# Reshaping a nanobody against a bacterial DUF721 protein

The starting design was a 115-residue nanobody (VHH) that sat against a largely helical surface of its target, a bacterial DUF721 domain-containing protein.

Target sequence: MMQHIGGPLKKFLKSAGLEKGIAQQNAMETWSDVVGKNVSNNTEPIGVEHGILTVKTETPAWRQELQFQKKQIIETLNKKLNKKVIKDIRFI

Starting design: QLQLVESGGGLVQAGGSMRLSCAASRNISVYVVGWHRQAPGKQRELVAKISDGSTSYADSVKGRFTISRDNTKNTVYLQMNSLKVEDTAVYYCAADFDLGKYSYWGQGTQVTVSS

Here is the predicted structure of the unmutated complex.
């Protein structure tokens, strides 16, 4: 295919990819700020889809305790994001 | 909320031994747990600390005090041997989640060491 199909399609794909990558990076950075170093070292934010942040946990004990803290964590995340983006957190 | 209840304090003669217990209302295994003490008119000081895989002690109690944890009972212990009058204080259990960002404290238990 010729260079003419690269312009509008490439611009669209770049914008969509950058916006998704920025949202994922913001979620990862915000998670670490909210939960601190110890929890961050034992967790891994994987992604955000449909307002649900998925976070991998090191052990069942971390998963259980973070469930108790979930509501406060969501509130703090949304405050730092300056909008109500995160509806729920799924700990795996 | 995580609740901590200390027990085991009381009166003991110098040179004696005593074990303090800190019972937690739920899983304590992911917390950094410390014993602190406060003598009258003094600032509260950290005495012993336990986390996953490590312990540490104030210089004034090294070799005499031992902190331990039983995760099946959600309980942290402080074994105090060779007690001195200077060890007289209210002893507090504290649990820190996420490097102290979320801290929980017990009500304290009095330890009095008589000469």
């Amino acid at each position: 295919m010729m260079q003419h199909i690269g312009g509008p399609l490439k611009k669209f794909l770049k914008s969509a990819g950058l916006e998704k990558g920025i949202a994922q990076q913001n979620a990862m950075e915000t998670w670490s700020d909210v939960v601190g170093k110890n929890v961050s070292n034992n967790t891994e934010p994987i992604g955000v889809e449909h307002g649900i942040l998925t976070v991998k946990t090191e052990t069942p004990a971390w998963r259980q305790e973070l469930q108790f803290q979930k509501k406060q964590i969501i509130e703090t995340l949304n405050k730092k994001l300056n909008k109500k983006v995160i509806k729920d957190i799924r700990f795996i | 909320q995580l609740q901590l209840v200390e027990s085991g304090g009381g009166l003991v003669q110098a040179g004696g031994s005593m074990r303090l217990s800190c019972a937690a209302s739920r899983n304590i295994s992911v917390y950094v747990v410390g014993w602190h003490r406060q003598a009258p008119g003094k600032q509260r000081e950290l005495v012993a600390k336990i986390s996953d895989g490590s312990t540490s002690y104030a210089d004034s109690v090294k070799g005499r005090f031992t902190i331990s944890r039983d995760n099946t009972k959600n309980t942290v212990y402080l074994q105090m041997n060779s007690l001195k009058v200077e060890d007289t204080a209210v002893y507090y259990c504290a649990a820190d989640f996420d490097l102290g960002k979320y801290s929980y404290w017990g009500q304290g238990t009095q330890v009095t060491v008589s000469s």

Residues are numbered sequentially along each chain, not by an antibody scheme. In the binder's CDR1 loop, R26, V30 and Y31 gathered around target E65. In CDR3, F97 lay among target V39, W62, E65, L66 and Q69, while D98, L99 and K101 met the target's stretch from D33 to K37. Binder Y102 and Y104 reached target Q72 and Q69, respectively.

All structures and outcomes here are a model's predictions, plausible but untested by experiment.

## Trial 1: V30I, D98G and Y102N

Binder V30 rested on target A61, W62 and E65. In CDR3, D98 touched target V35 and hydrogen-bonded to the backbone of G36, and Y102 leaned on target Q72. With all three mutated, the design came out about level in the prediction, and the starting design remained the current lead. The variant could not be placed reliably, so its contacts were unknown.

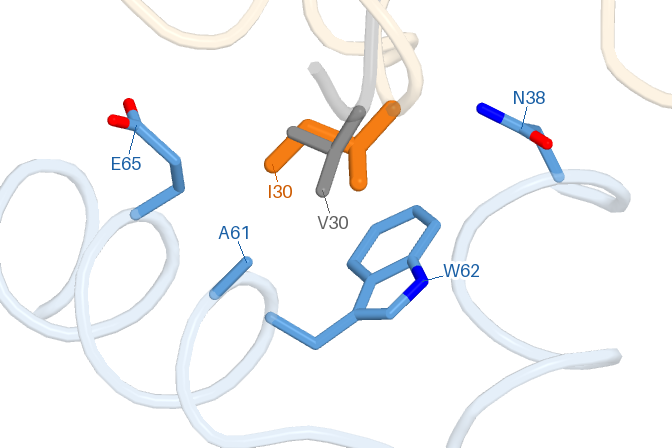
V30I near target N38, A61, W62 and E65, with the old side chain gray, the new one orange and target residues blue. Here and below, any dashes link polar atoms that lie close in one sampled model; the text follows the consensus of the predictions, so the two can differ.

## Trial 2: S56Y

S56Y put an aromatic ring on a CDR2 position that had no consistent contact with the target. Predicted binding was essentially unchanged, and the mutation was dropped. No dependable pose emerged to show whether the tyrosine reached anything.

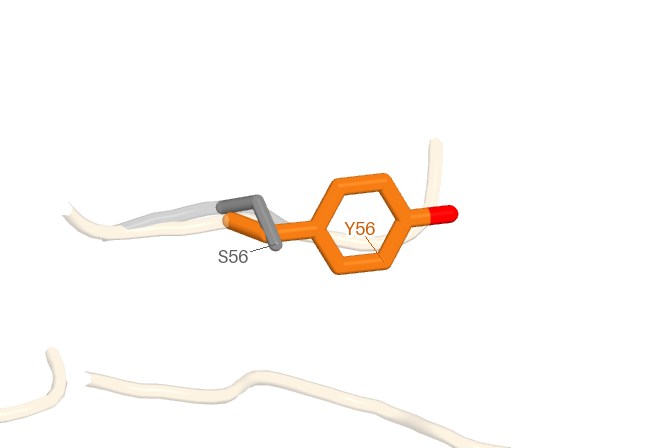
S56Y overlaid on the earlier design's pose, with no target residue close enough to draw.

## Trial 3: F97L, D98S and G100F

Within CDR3, F97 had spanned target V39, W62, E65, L66 and Q69, D98 had met target V35 and G36, and G100 had no regular partner. The modelled interaction became much stronger, and this variant became the current lead.

The binder shifted on the target. L97 rested on target W62 and made a backbone hydrogen bond to N38, while S98 only grazed the surface. F100 settled on target Q72 and I73, L99 gained target V35 and Q69, and K101 lost its bond to the backbone of target V34. Spreading nonpolar packing over three loop residues probably helped, though no single mutation could be credited.

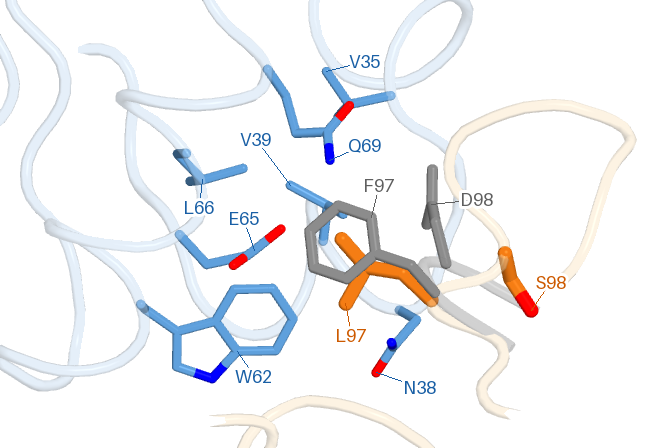
F97L and D98S with target V35, N38, V39, W62, E65, L66 and Q69.

## Trial 4: S54G and Y102N

Binder S54 in CDR2 made no lasting contact, whereas Y102 by now hydrogen-bonded to target Q72. The pair came out ahead in the prediction, and both mutations were carried forward.

G54 stayed free of the target, N102 kept the bond to target Q72, and F100 gained target V34. A small amide may have supplied the bond while leaving the loop more room, but a contribution from S54G could not be excluded.

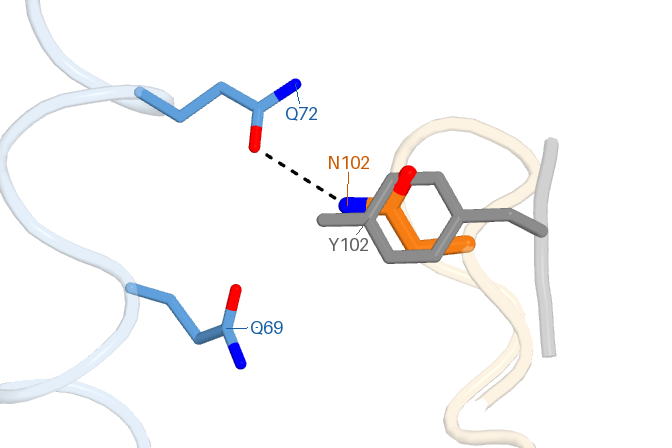
Y102N beside target Q69 and Q72.

## Trial 5: R26K and V30N

In CDR1, R26 formed a salt bridge with target E65 and lay against F68, while V30 covered target A61, W62 and E65. The double mutant was predicted to bind far more weakly and was discarded.

The model found no trustworthy placement for it. Lysine keeps the charge but lacks arginine's flat, multiply bonding head, and asparagine brings polarity to a packing site. Either could have been costly.

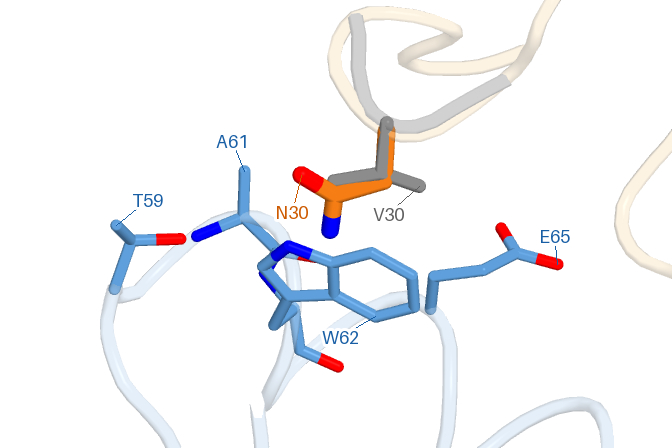
V30N overlaid on the earlier design's pose, near target T59, A61, W62 and E65.

## Trial 6: L97F and N102Y

Two starting residues were restored, replacing L97, which engaged target N38 and W62, and N102, which bonded to target Q72. This variant fell far behind the current lead in the prediction.

F97 returned to target V39, W62, E65, L66 and Q69, but Y102 held no stable contact. Binder L99 lost target Q69, and F100 lost target V34 and I73. The restored residues seemed to disturb the packing of those between them.

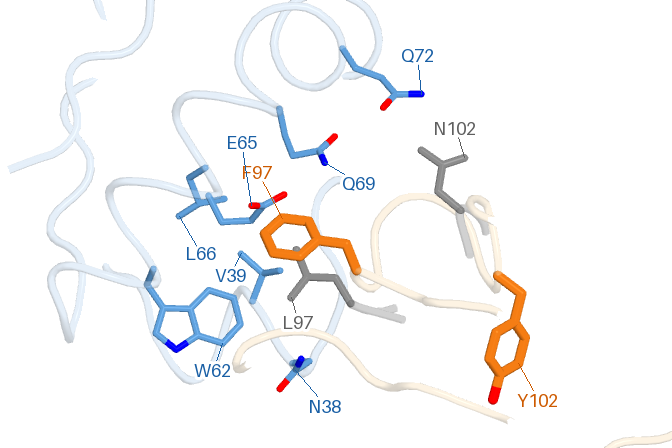
L97F and N102Y with target N38, V39, W62, E65, L66, Q69 and Q72.

## Trial 7: G53D

G53D added a negative charge in CDR2, where the glycine had no persistent target contact. By the model, the variant was less likely to bind, so glycine stayed. D53 found no partner either, and binder L99 gained target I73. These contacts did not explain the decline.

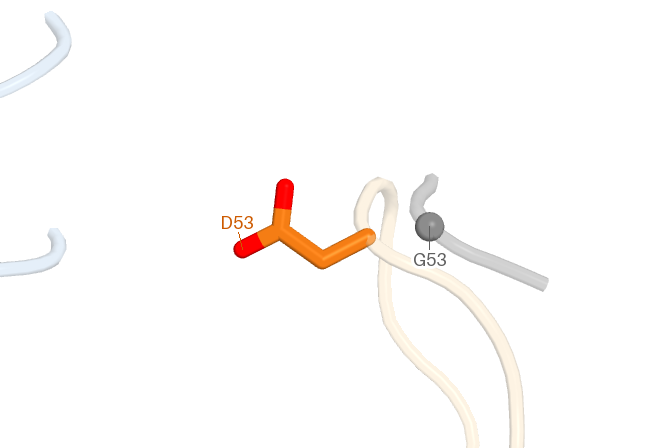
G53D, with no target residue near enough to show.

## Trial 8: L97F

Binder L97, with its packing on target W62 and backbone bond to N38, was now mutated alone. Predicted binding weakened sharply, and the current lead stood.

F97 again spread over target V39, W62, E65, L66 and Q69, and binder L99 again lost Q69. The ring touched more residues than leucine did, but probably competed for surface that L99 used. L97F by itself was thus enough for a large setback like that of trial 6.

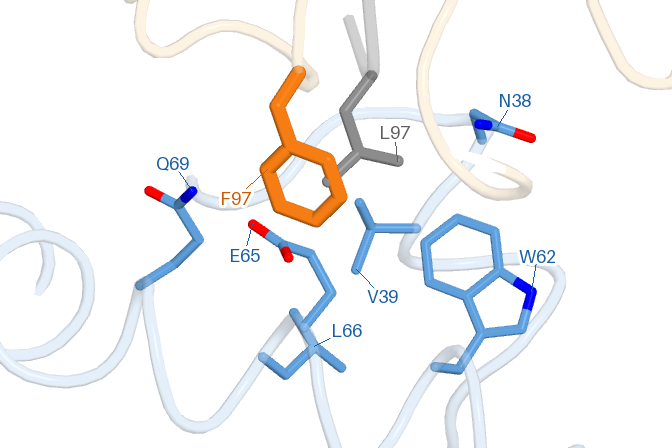
L97F among target N38, V39, W62, E65, L66 and Q69.

## Trial 9: L99W

Tryptophan replaced binder L99, which nestled against target V35, V39 and Q69. The modelled interaction grew much weaker, and leucine was retained.

W99 lay on target V34, V35 and I73, while binder F100 lost both V34 and I73. The bulky indole appeared to take over its neighbour's site, and new contacts from binder V30 and L97 evidently did not compensate.

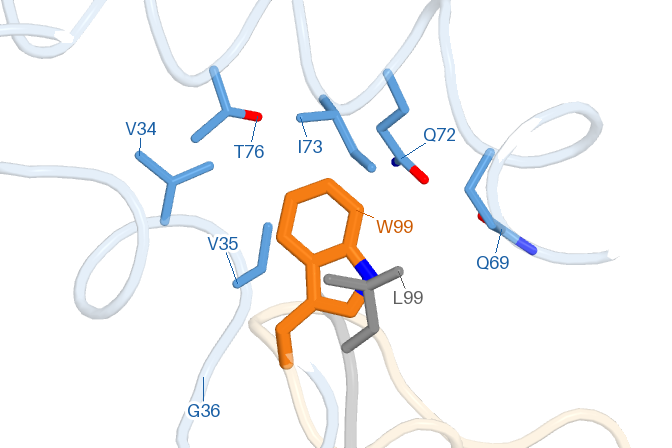
L99W with target V34, V35, G36, Q69, Q72, I73 and T76.

## Trial 10: S103V

Binder S103, late in CDR3, had no sustained contact with the target. With valine there, the design was predicted to bind more tightly and became the current lead.

V103 made no regular contact either, so the interface offered no direct explanation. Valine favors an extended backbone and might have steadied the base of the loop.

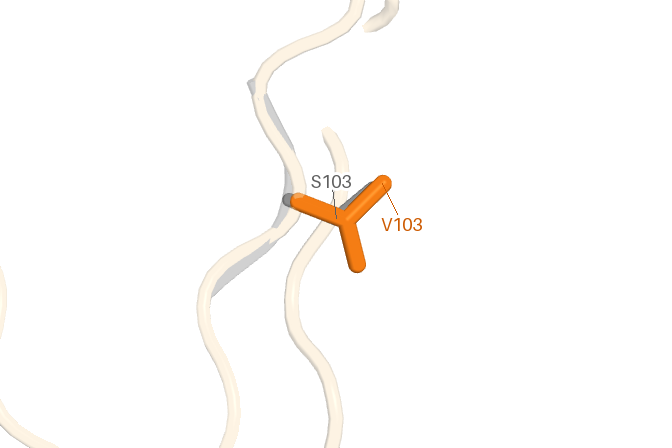
S103V, with no target residue within drawing distance.

## Trial 11: V30I

V30I added one carbon to the CDR1 side chain lying on target A61, W62 and E65. The prediction hardly moved, and valine was kept. I30 touched the same three residues, suggesting that the site had room for the extra carbon but little use for it.

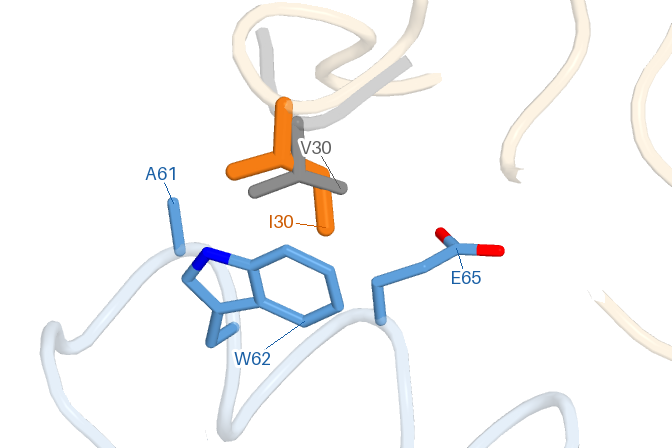
V30I against target A61, W62 and E65.

## Trial 12: L97S

A small polar serine replaced binder L97, the partner of target W62 and N38. The model judged this variant much less likely to bind, and it was set aside.

S97 had no firm contact, and two other hydrogen bonds vanished, from binder Y31 to target Q69 and from binder N102 to target Q72. Leucine's moderate bulk probably helped seat both loops.

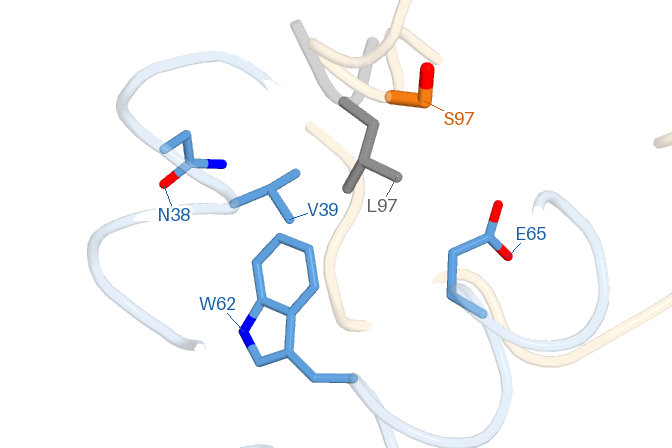
L97S near target N38, V39, W62 and E65.

## Trial 13: L99I

Binder L99, lying on target V35, V39 and Q69, was exchanged for its isomer. The variant came out behind in the prediction, though less severely than L99W, and was not kept.

I99 held target V35 and V39 but traded Q69 for I73, and binder Y31 lost its bond to Q69. With size unchanged, the position of the side chain's branch seemed to matter.

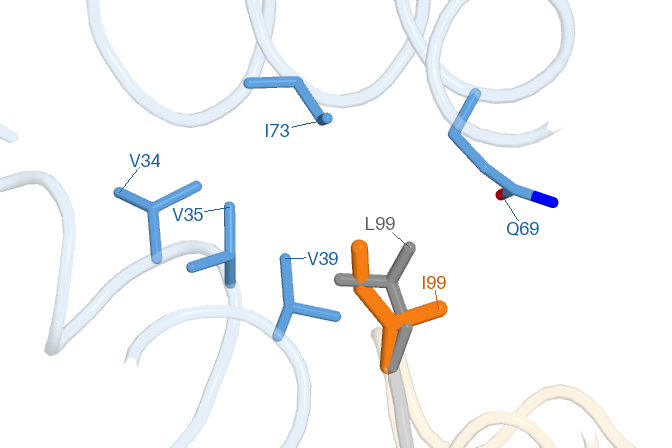
L99I with target V34, V35, V39, Q69 and I73.

## Trial 14: N27V and F100L

Binder N27 only brushed target A61 and E65, whereas F100 covered target V34, Q72, I73 and T76. Mutating both made the modelled interaction far weaker, leaving the current lead in place.

V27 remained marginal, and L100 kept only target T76. Despite some new contacts elsewhere, binder Y31 lost target Q69 and binder L99 lost target V39. Removing the broad ring was the likelier cause, although it was not tested alone.

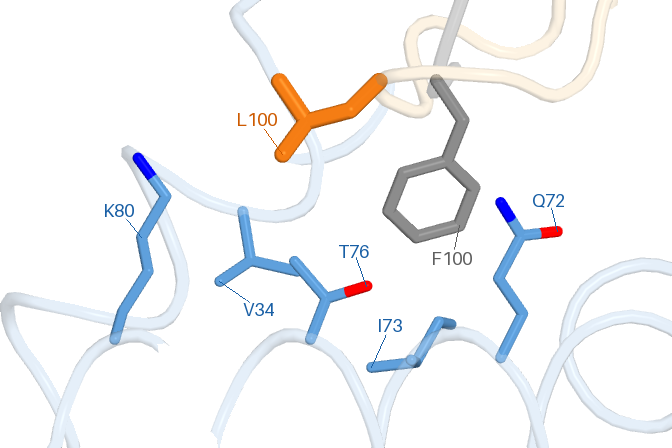
F100L near target V34, Q72, I73, T76 and K80.

## Trial 15: L99G and N102F

These mutations removed the leucine that met target V35, V39 and Q69 and replaced the amide that bonded to target Q72. Predicted binding dropped steeply, and neither was adopted.

G99 made no stable contact. F102 leaned on target Q72 without the hydrogen bond, while binder F100 lost target Q72 and T76. Both the emptied leucine site and competition between the rings could have contributed.

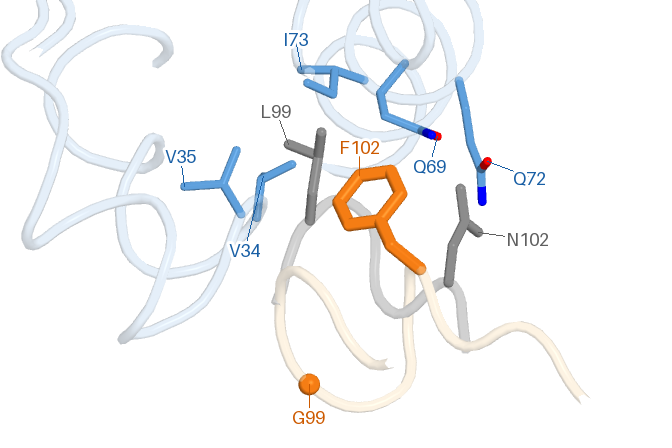
L99G and N102F, with the old binder overlaid on the new pose, near target V34, V35, Q69, Q72 and I73.

## Trial 16: Y31R and N102Q

Binder Y31 lay against target E65 and hydrogen-bonded to both E65 and Q69, while N102 bonded to target Q72. The double mutant trailed the current lead by a wide margin in the prediction.

R31 formed a salt bridge with target E65, Q102 scarcely reached target Q72, and F100 lost target V34. The added charge pair apparently could not replace well-placed hydrogen bonds, though the two mutations' effects were not separated.

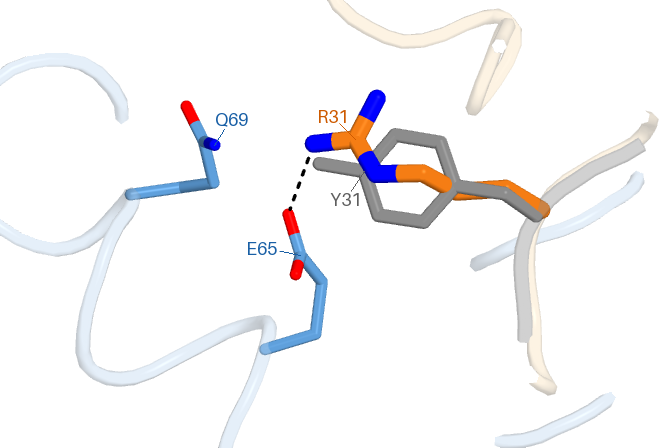
Y31R beside target E65 and Q69.

## Trial 17: L97M and F100I

Other hydrophobic residues replaced binder L97, at target N38 and W62, and binder F100, at target V34, Q72, I73 and T76. The result was far less likely to bind, by the model, and was rejected.

M97 reached the same five target residues as F97 had, I100 merely skimmed target V34 and Q72, and L99 lost target V39. Crowding from methionine, loss of the ring, or both may have outweighed several new hydrogen bonds.

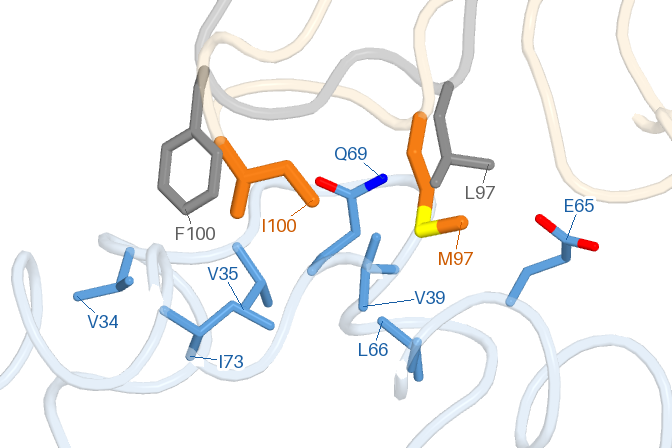
L97M and F100I with target V34, V35, V39, E65, L66, Q69 and I73.

## Trial 18: F100Y

F100Y added a hydroxyl to the binder ring that covered target V34, Q72, I73 and T76. The variant was predicted to bind much more weakly, so phenylalanine stayed.

Y100 hydrogen-bonded to the backbone of target V34 and still touched V34 and T76, but left Q72 and I73. Binder L99 traded target V39 for I73. Satisfying the hydroxyl probably drew the ring out of its seat.

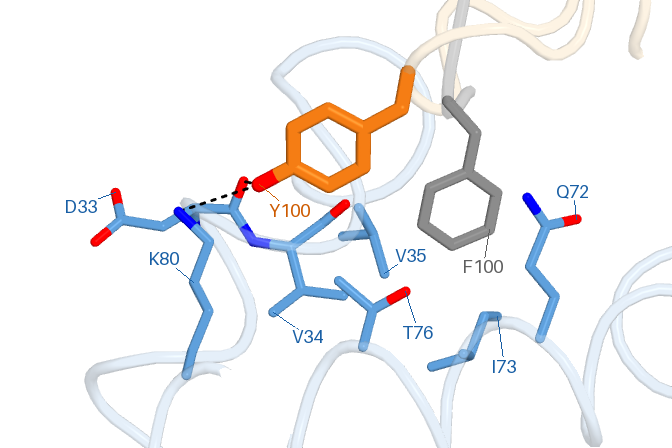
F100Y among target D33, V34, V35, Q72, I73, T76 and K80.

## The final design and what the target wants

The best design came from trial 10 and finished far ahead of the start in the prediction, with a confidently modelled interface. It carried S54G, F97L, D98S, G100F, Y102N and S103V.

Final design: QLQLVESGGGLVQAGGSMRLSCAASRNISVYVVGWHRQAPGKQRELVAKISDGGTSYADSVKGRFTISRDNTKNTVYLQMNSLKVEDTAVYYCAADLSLFKNVYWGQGTQVTVSS

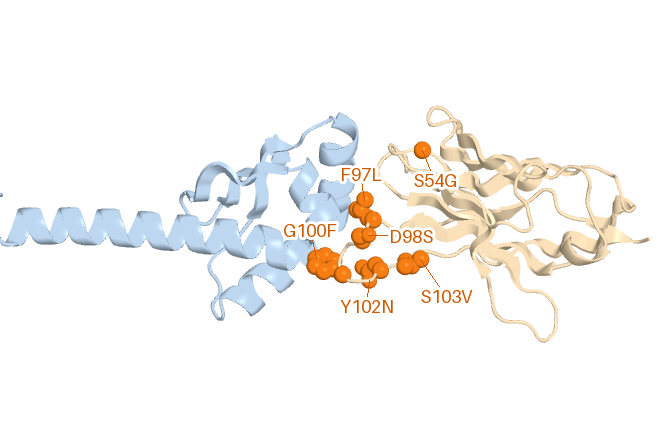
The final complex, with the target pale blue, the binder pale orange and side chains that differ from the start as orange spheres.

The predictions favored three nonpolar CDR3 side chains that shared the target's helical surface without competing. Binder position 97 suited leucine, resting on target W62 with a backbone bond to N38. Position 99 suited leucine against target V35, V39 and Q69, and position 100 suited phenylalanine across target V34, Q72, I73 and T76.

Around that core, the favored design had R26 pairing with target E65 and lying on F68, Y31 bonding to target E65 and Q69, and N102 bonding to target Q72. Those three binder positions were only mutated in combinations, so their individual needs were less certain. Binder position 30 accepted valine or isoleucine against target A61, W62 and E65. Outside the contacts, the model preferred valine to serine at 103 and glycine to aspartate at 53.

The predictions argued against phenylalanine or serine at binder position 97, tryptophan or isoleucine at 99, and tyrosine at 100. An extra contact or hydrogen bond was generally a poor trade when it displaced the packing of L99 and F100.